The target is a DUF5659 domain-containing protein from Candidatus Kaiserbacteria bacterium CG17_big_fil_post_rev_8_21_14_2_50_51_7.

Target sequence: MTTDLTIKDIYFCSALLTMGAELDSVDRRDPQHIRFKFKGGDELKEIESEWINGTLTGSLSDYAESIRKIKSLIHARE

Starting nanobody, numbered sequentially along the chain: QVQLQESGGGLVQAGGSLRLSCAASGSISSGYLVGWYRQAPGKQREFVAISGSSFPEYAGSVKGRFTISRDNAKNTVYLQMNSLEPEDTAVYYCNVFRRGSNYWGQGTQVTVSA

Co-folded model of the target and the binder:
Amino acid sequence: MTTDLTIKDIYFCSALLTMGAELDSVDRRDPQHIRFKFKGGDELKEIESEWINGTLTGSLSDYAESIRKIKSLIHARE
Amino acid sequence: QVQLQESGGGLVQAGGSLRLSCAASGSISSGYLVGWYRQAPGKQREFVAISGSSFPEYAGSVKGRFTISRDNAKNTVYLQMNSLEPEDTAVYYCNVFRRGSNYWGQGTQVTVSA
Repeated sequence: MTTDLTIKDIYFCSALLTMGAELDSVDRRDPQHIRFKFKGGDELKEIESEWINGTLTGSLSDYAESIRKIKSLIHARE
Repeated sequence: QVQLQESGGGLVQAGGSLRLSCAASGSISSGYLVGWYRQAPGKQREFVAISGSSFPEYAGSVKGRFTISRDNAKNTVYLQMNSLEPEDTAVYYCNVFRRGSNYWGQGTQVTVSA
């Protein structure tokens, strides 16, 4: 069974993309509070734990590119 | 490593349609974000469309006229462009993104005459 995560924090969303998490959808029902839904299971829980604990690591340049991608999605127009 | 090759560009009159294709050399799965960007002379490359596993997003200037799709079995991404306008004239680039890595095609020219 896959447990999805719905995330508003753009920096955590960018970390998820950097780690290879699959972005499922973008919820724009509140345009001031866009939310990102990621498909996942136990892998997403592990990434989230490392993020919260300050132990998640990865390529800084990959993370910067992921931030640019998330910002693109935020500013996409319907 | 993914290599991308666009095709389907050309010259078209305003109001016309084109379908761009982007063939990928490696497997593209639902975990890849696939997209199209464009660059007009003297301008920065701008976002056109992006799709993940279950959603597409479009730039406001193309929404309702352009449709992104993909066929993962053929490792191909498409951009259907309808109701073309002269301001759509640009080199169109296919993009795939995974784990912070962008892969870009060489681009295909689209020219829309009035």

Every structure and effect described here comes from a computed model of the interface, not from measurement.

## Mutant 1: I50D, S53H, R98Q

In the binder's CDR2, I50 rests against target L73 and S53 hydrogen-bonds to target E22 and D24, while R98 in CDR3 only grazes target G20. Together the edits are predicted to be strongly deleterious, and the complex cannot be modelled reliably. Putting a carboxylate against a leucine is a plausible cost, though the three edits cannot be separated.

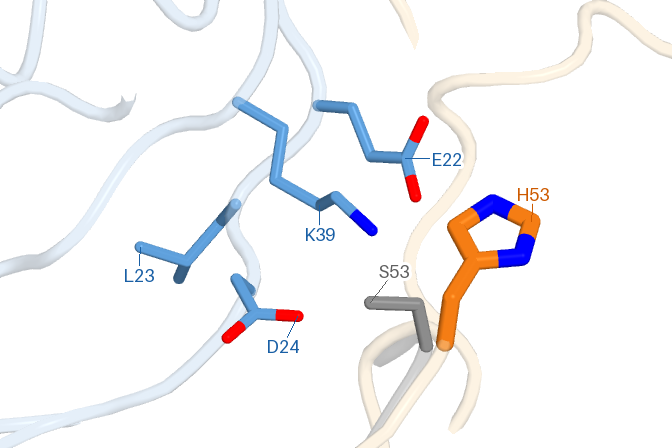
S53H near target E22, L23, D24 and K39, with the old side chain gray, the new one orange and target residues blue. Each close-up shows one of several predicted models, with close polar atoms joined by dashes; the text counts only contacts that most of the models share.

## Mutant 2: S30D, F55Q, F97H

S30 in CDR1 hydrogen-bonds to target E22. F55 in CDR2 lies along target L23 to V26, and F97 in CDR3 sits among the target's helical residues L17, E65, S66 and K69. The predicted effect is strongly deleterious, with no dependable binding mode. Two phenyl rings give way to polar groups and an acid appears beside E22, any of which could be responsible.

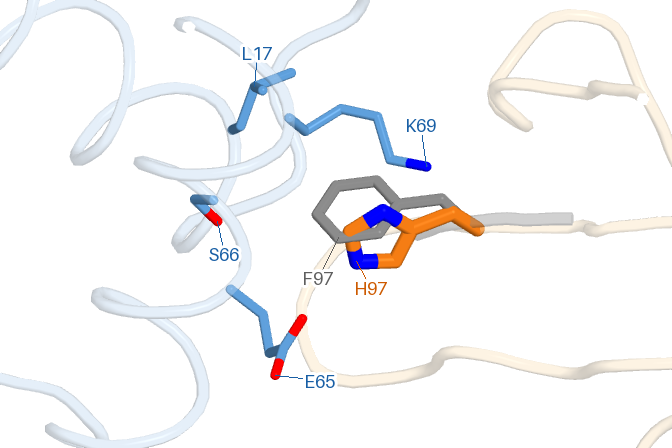
F97H, overlaid on the earlier design's pose, with target L17, E65, S66 and K69.

## Mutant 3: S53Y

This edit replaces the CDR2 serine that hydrogen-bonds to target E22 and D24. It is predicted to be neutral, so the starting design remains the best so far. The tyrosine merely brushes target E22, L23 and K39, suggesting that there is room here and that the serine's bonds are dispensable.

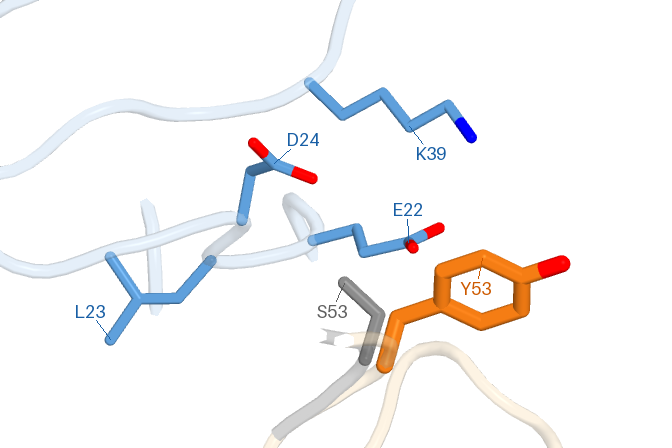
S53Y with target E22, L23, D24 and K39.

## Mutant 4: F97P

The binder's F97 contacts target L17, E65, S66 and K69. Proline in its place is predicted to be strongly deleterious, and the model no longer settles on a placement. Proline cannot reach as far as the phenyl ring, and it may also distort the CDR3 backbone.

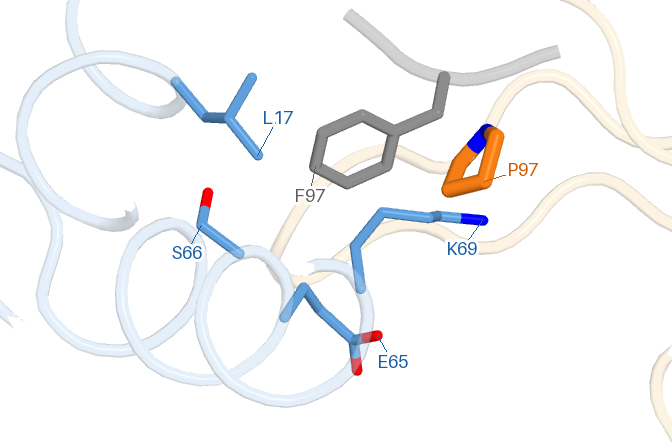
F97P, overlaid on the earlier design's pose, with target L17, E65, S66 and K69.

## Mutant 5: N102R

N102 in CDR3 hydrogen-bonds to target E65. Although arginine could in principle pair with that glutamate, the prediction is strongly deleterious, without a trustworthy pose. The longer side chain may overshoot E65 or bring its charge too near target K69.

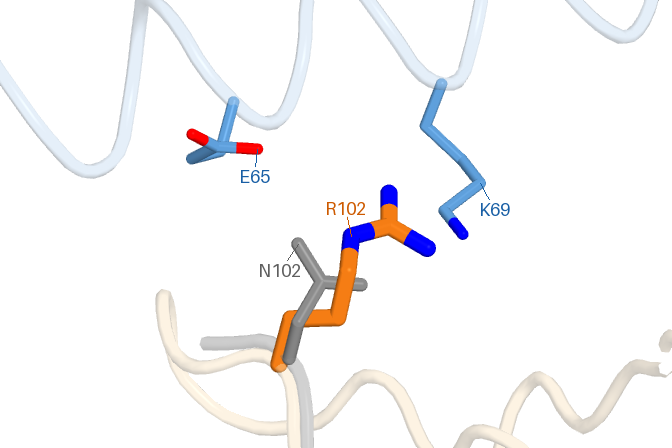
N102R, overlaid on the earlier design's pose, with target E65 and K69.

## Mutant 6: F97Y

Here a hydroxyl is added to the binder ring that sits between target L17 and K69. The edit is predicted to be deleterious. The pose is too uncertain to read contacts from, but the site may fit phenylalanine closely enough that even one extra polar group is awkward.

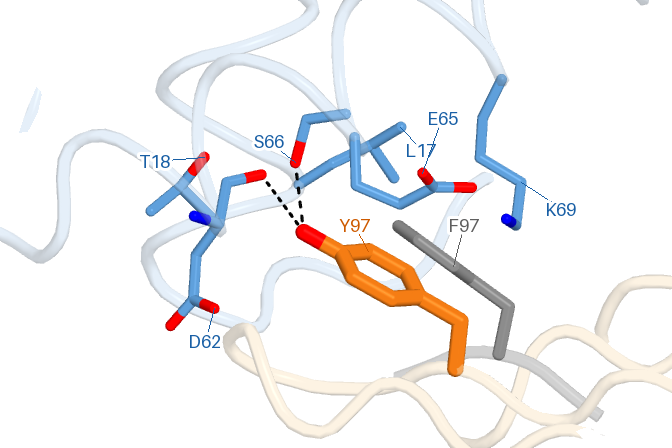
F97Y with target L17, T18, D62, E65, S66 and K69.

## Mutant 7: L33M, S54A, G100E

L33 in CDR1 leans on target L23 and K69, and S54 in CDR2 hydrogen-bonds to the side chain and backbone of target D24. G100 in CDR3 passes lightly over target L17, D62, E65 and S66. The combination is predicted to be deleterious and leaves the docking uncertain. Possible causes include the lost serine hydroxyl and a new acid next to D62 and E65.

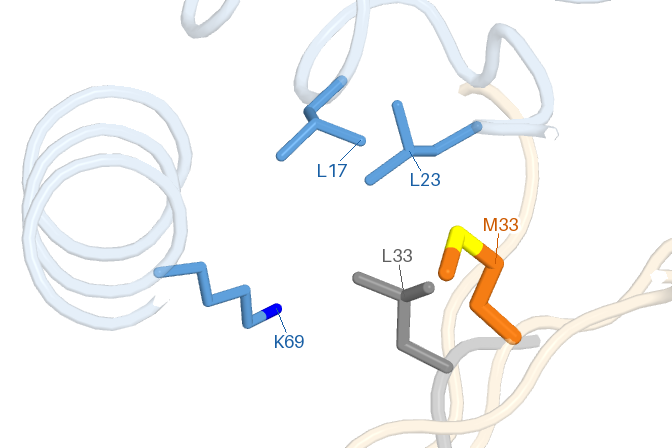
L33M with target L17, L23 and K69.

## Mutant 8: G31H, S101K

G31 in CDR1 has only a glancing contact with target E22, as does S101 in CDR3 with target D62. This pair is predicted to be beneficial and becomes the best design so far. H31 now lies against E22, while K101 rests on D62 and forms a salt bridge with it. Both edits turn marginal contacts with acidic residues into substantial ones, so either or both may account for the gain.

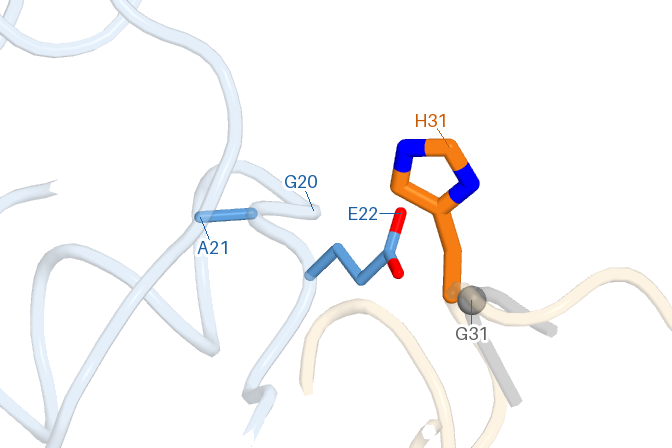
G31H with target G20, A21 and E22.

## Mutant 9: P56A

P56 in CDR2 makes no consistent contact with the target. Alanine is predicted to be beneficial, and it is carried forward with H31 and K101. It makes no consistent contact either, so the contacts do not explain the gain. Removing proline's backbone constraint might help the loop position its neighbours, F55 and E57.

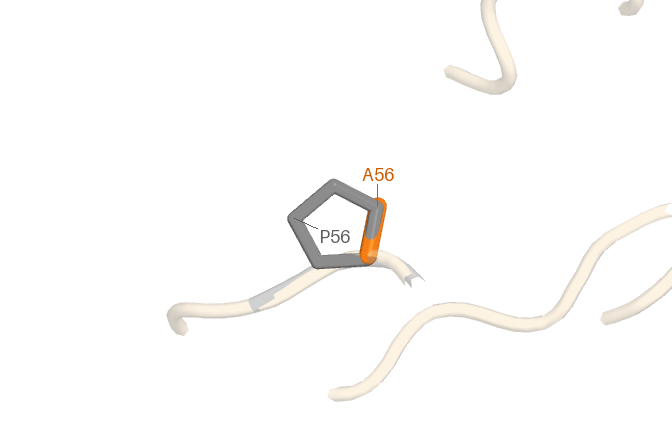
P56A, with no target residue close enough to be drawn.

## Mutant 10: S29Q, Y32D, Y58I

S29 and Y32 in CDR1 have no lasting target contacts, and Y58 in CDR2 just skims target A76 and R77. The model predicts a beneficial effect, and all three edits join the best design so far.

The new residues touch the target no more than the old ones did. Elsewhere, binder H31 gains contact with target G20, binder L33 leaves target L23, and binder S53 loses its bond to target D24 and its packing against target E22. The benefit may be indirect, through loop shape, and cannot be assigned to one edit.

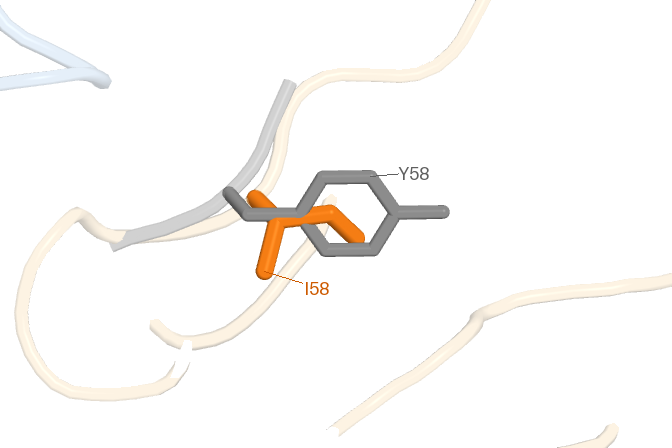
Y58I, with no target residue close enough to be drawn.

## Mutant 11: G100R

The binder's G100 lies lightly against target L17, T18, D62, E65 and S66. Arginine here is predicted to be strongly deleterious, and no reliable complex emerges. Despite the nearby acids, there may be too little room for a side chain, or the loop may need glycine's backbone freedom.

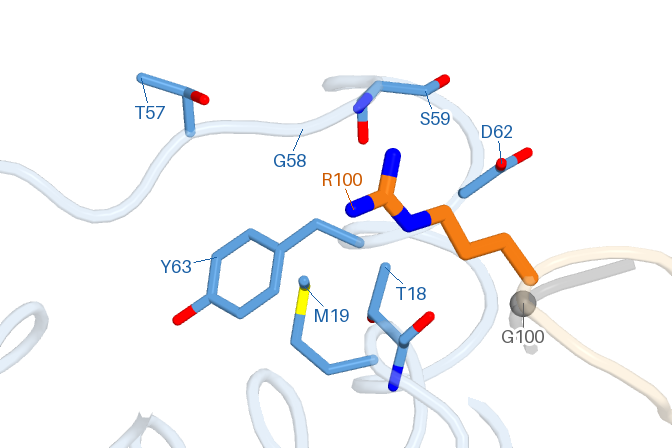
G100R, overlaid on the earlier design's pose, with target T18, M19, T57, G58, S59, D62 and Y63.

## Mutant 12: R99I

R99 in CDR3 hydrogen-bonds to the backbone of target M19 and lies across M19 and G20. The predicted effect of isoleucine is strongly deleterious.

I99 retains only the G20 contact. Binder H31 also comes off G20 and binder K101 loses its packing against target D62, which a new backbone hydrogen bond between binder G60 and target A76 does not offset. Arginine probably matters because it can reach the backbone at the end of a target helix and donate a hydrogen bond.

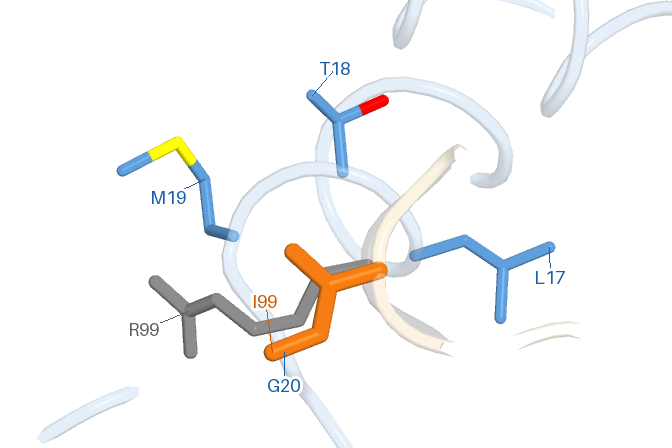
R99I with target L17, T18, M19 and G20.

## Mutant 13: K101N

Binder K101 rests against target D62 and pairs with its charge. Shortening it to a neutral amide is predicted to be deleterious. N101 hardly reaches D62, and the salt bridge is gone. This single edit supports a real contribution from the lysine in mutant 8.

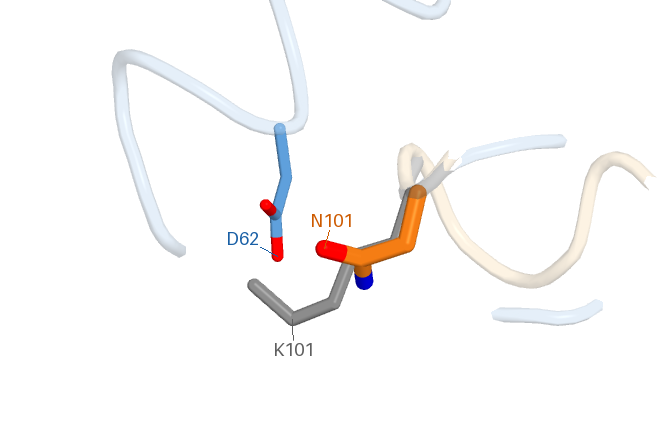
K101N with target D62.

## Mutant 14: S30F, S53L, G100N

Binder S30 and S53 both hydrogen-bond to target E22, while G100 sits near target L17, T18, D62, E65 and S66. The mutant is predicted to be strongly deleterious, with no credible docking. E22 loses both hydroxyl partners, and position 100 acquires a side chain. Since position 53 tolerated tyrosine earlier, the other two edits are likelier causes, though neither is isolated.

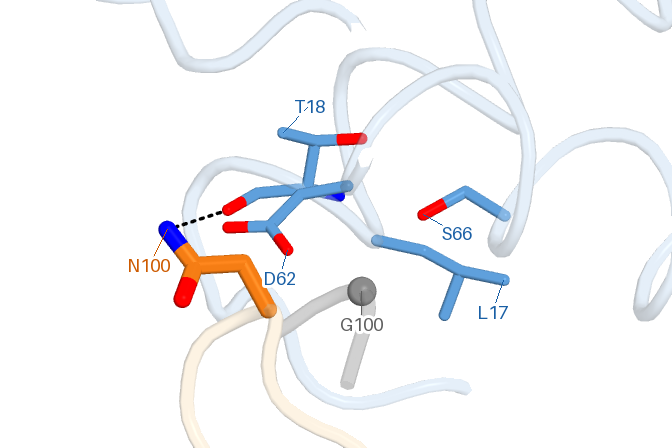
G100N with target L17, T18, D62 and S66.

## Mutant 15: I50L, F97Y, R99H

On the binder, I50 contacts target L73, F97 fills the site between target L17 and K69, and R99 bonds to the target's M19 backbone. Changing all three is predicted to be strongly deleterious.

L50 touches target K69 as well as L73, and Y97 hydrogen-bonds to target S66 and the L17 backbone while losing contact with E65. H99 keeps target G20 but loses M19. New hydrogen bonds evidently need not improve a design. The result fits the earlier single edits at 97 and 99, leaving the effect of I50L unknown.

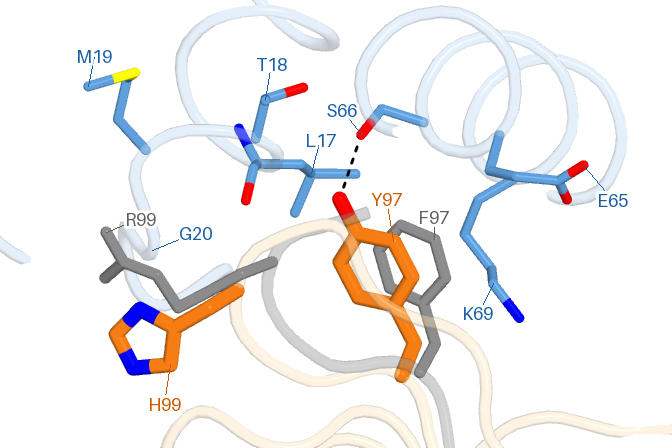
F97Y and R99H with target L17, T18, M19, G20, E65, S66 and K69.

## Mutant 16: S54L, F97L, R99Y

Binder S54 hydrogen-bonds to target D24, F97 contacts target L17, E65, S66 and K69, and R99 holds target M19 and G20. Here the prediction is strongly deleterious.

L54 only brushes D24, L97 keeps just L17 and K69, and Y99 skims target T18 and G20. In CDR1, S30, H31 and L33 lose their respective contacts with target E22, G20 and K69. Framework R45 pairs with target E65 but also approaches the like-charged target R68. The binder seems to shift toward its framework as the loop contacts weaken.

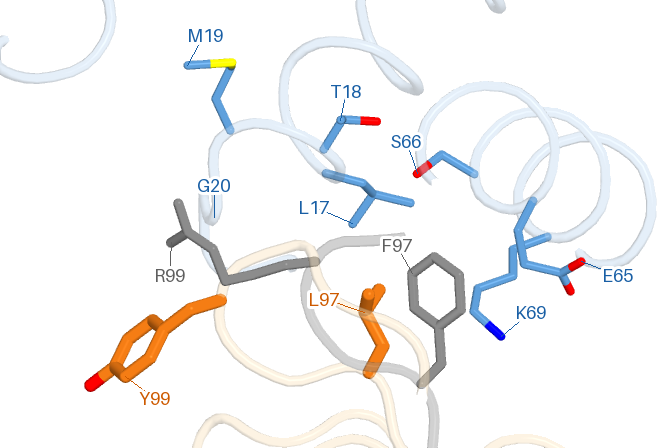
F97L and R99Y with target L17, T18, M19, G20, E65, S66 and K69.

## Mutant 17: F97I

This edit keeps position 97 hydrophobic but removes the ring that spans target L17, E65, S66 and K69. It is predicted to be strongly deleterious.

I97 contacts only K69. Binder L33 moves from K69 to L17, framework Y37 and F47 settle against target K69 and S72 respectively, and binder S30 and H31 again lose contacts. Hydrophobicity alone appears insufficient: the site seems to need the reach and flat shape of the phenyl ring.

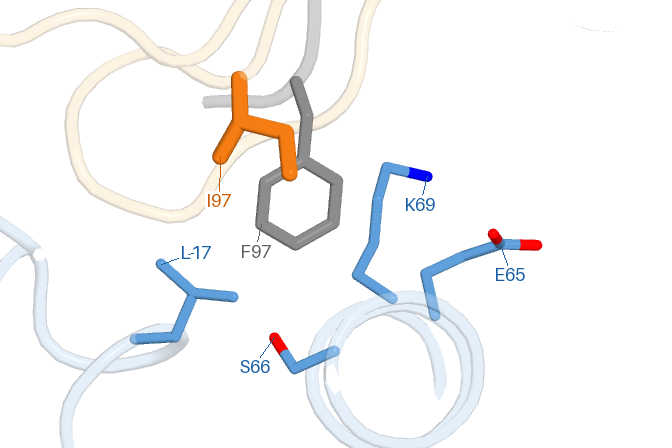
F97I with target L17, E65, S66 and K69.

## Mutant 18: H31S, G100A

Binder H31 lies against target G20 and E22, and binder G100 makes faint contacts around target T18, D62 and S66. The two edits are predicted to be deleterious. S31 keeps E22 but loses G20, while A100 now presses against D62. The cost could come from the smaller side chain at 31 or the loss of glycine at 100.

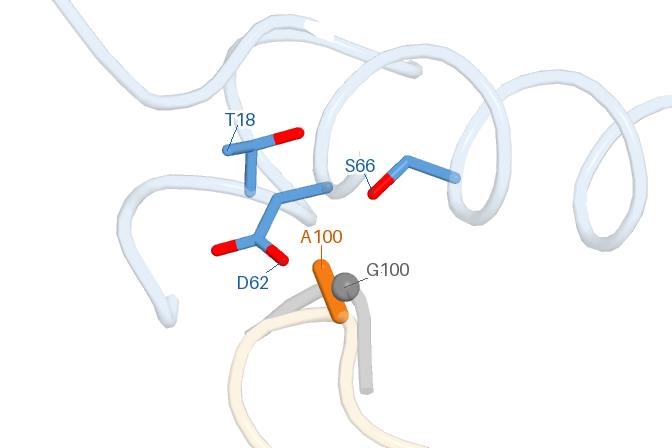
G100A with target T18, D62 and S66.

## The best design and what the target wants

The best design overall is mutant 10, which carries S29Q, G31H, Y32D, P56A, Y58I and S101K. It is predicted to be much better than the start, and its interface is modelled with confidence.

Final sequence: QVQLQESGGGLVQAGGSLRLSCAASGSIQSHDLVGWYRQAPGKQREFVAISGSSFAEIAGSVKGRFTISRDNAKNTVYLQMNSLEPEDTAVYYCNVFRRGKNYWGQGTQVTVSA

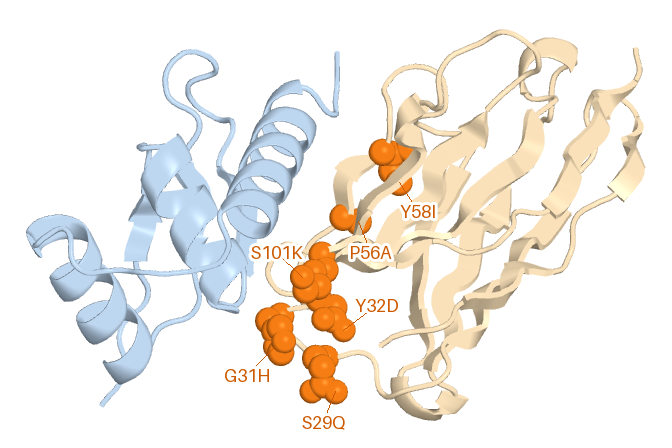
The final complex, with the target pale blue, the binder pale orange and side chains that differ from the start shown as orange spheres.

The predictions favor a CDR3 with phenylalanine at 97 against target L17, E65, S66 and K69, and arginine at 99 reaching the target's M19 backbone. They also favor glycine at 100, lysine at 101 paired with target D62, and asparagine at 102 bonded to target E65.

Around this core, binder S30, H31 and S53 meet target E22, and binder S54 bonds to target D24. The binder's hydrophobic I50 and F55 cover target L73 and the L23 to V26 stretch. Binder L33, Y37 and N95 surround target K69, and binder E57 pairs with target R28 and R77. These roles rest mostly on modelled contacts, since only S53 was changed alone, and it accepts tyrosine. The predictions also favor alanine over proline at 56, and Q29, D32 and I58 as a set, although these make little or no contact.

The models argue against replacing F97 or R99, even with similar residues, and against adding a side chain at 100. Positive charge is favored selectively: lysine at 101 is predicted to help, whereas arginine at 100 or 102 is predicted to be strongly deleterious despite the acids nearby.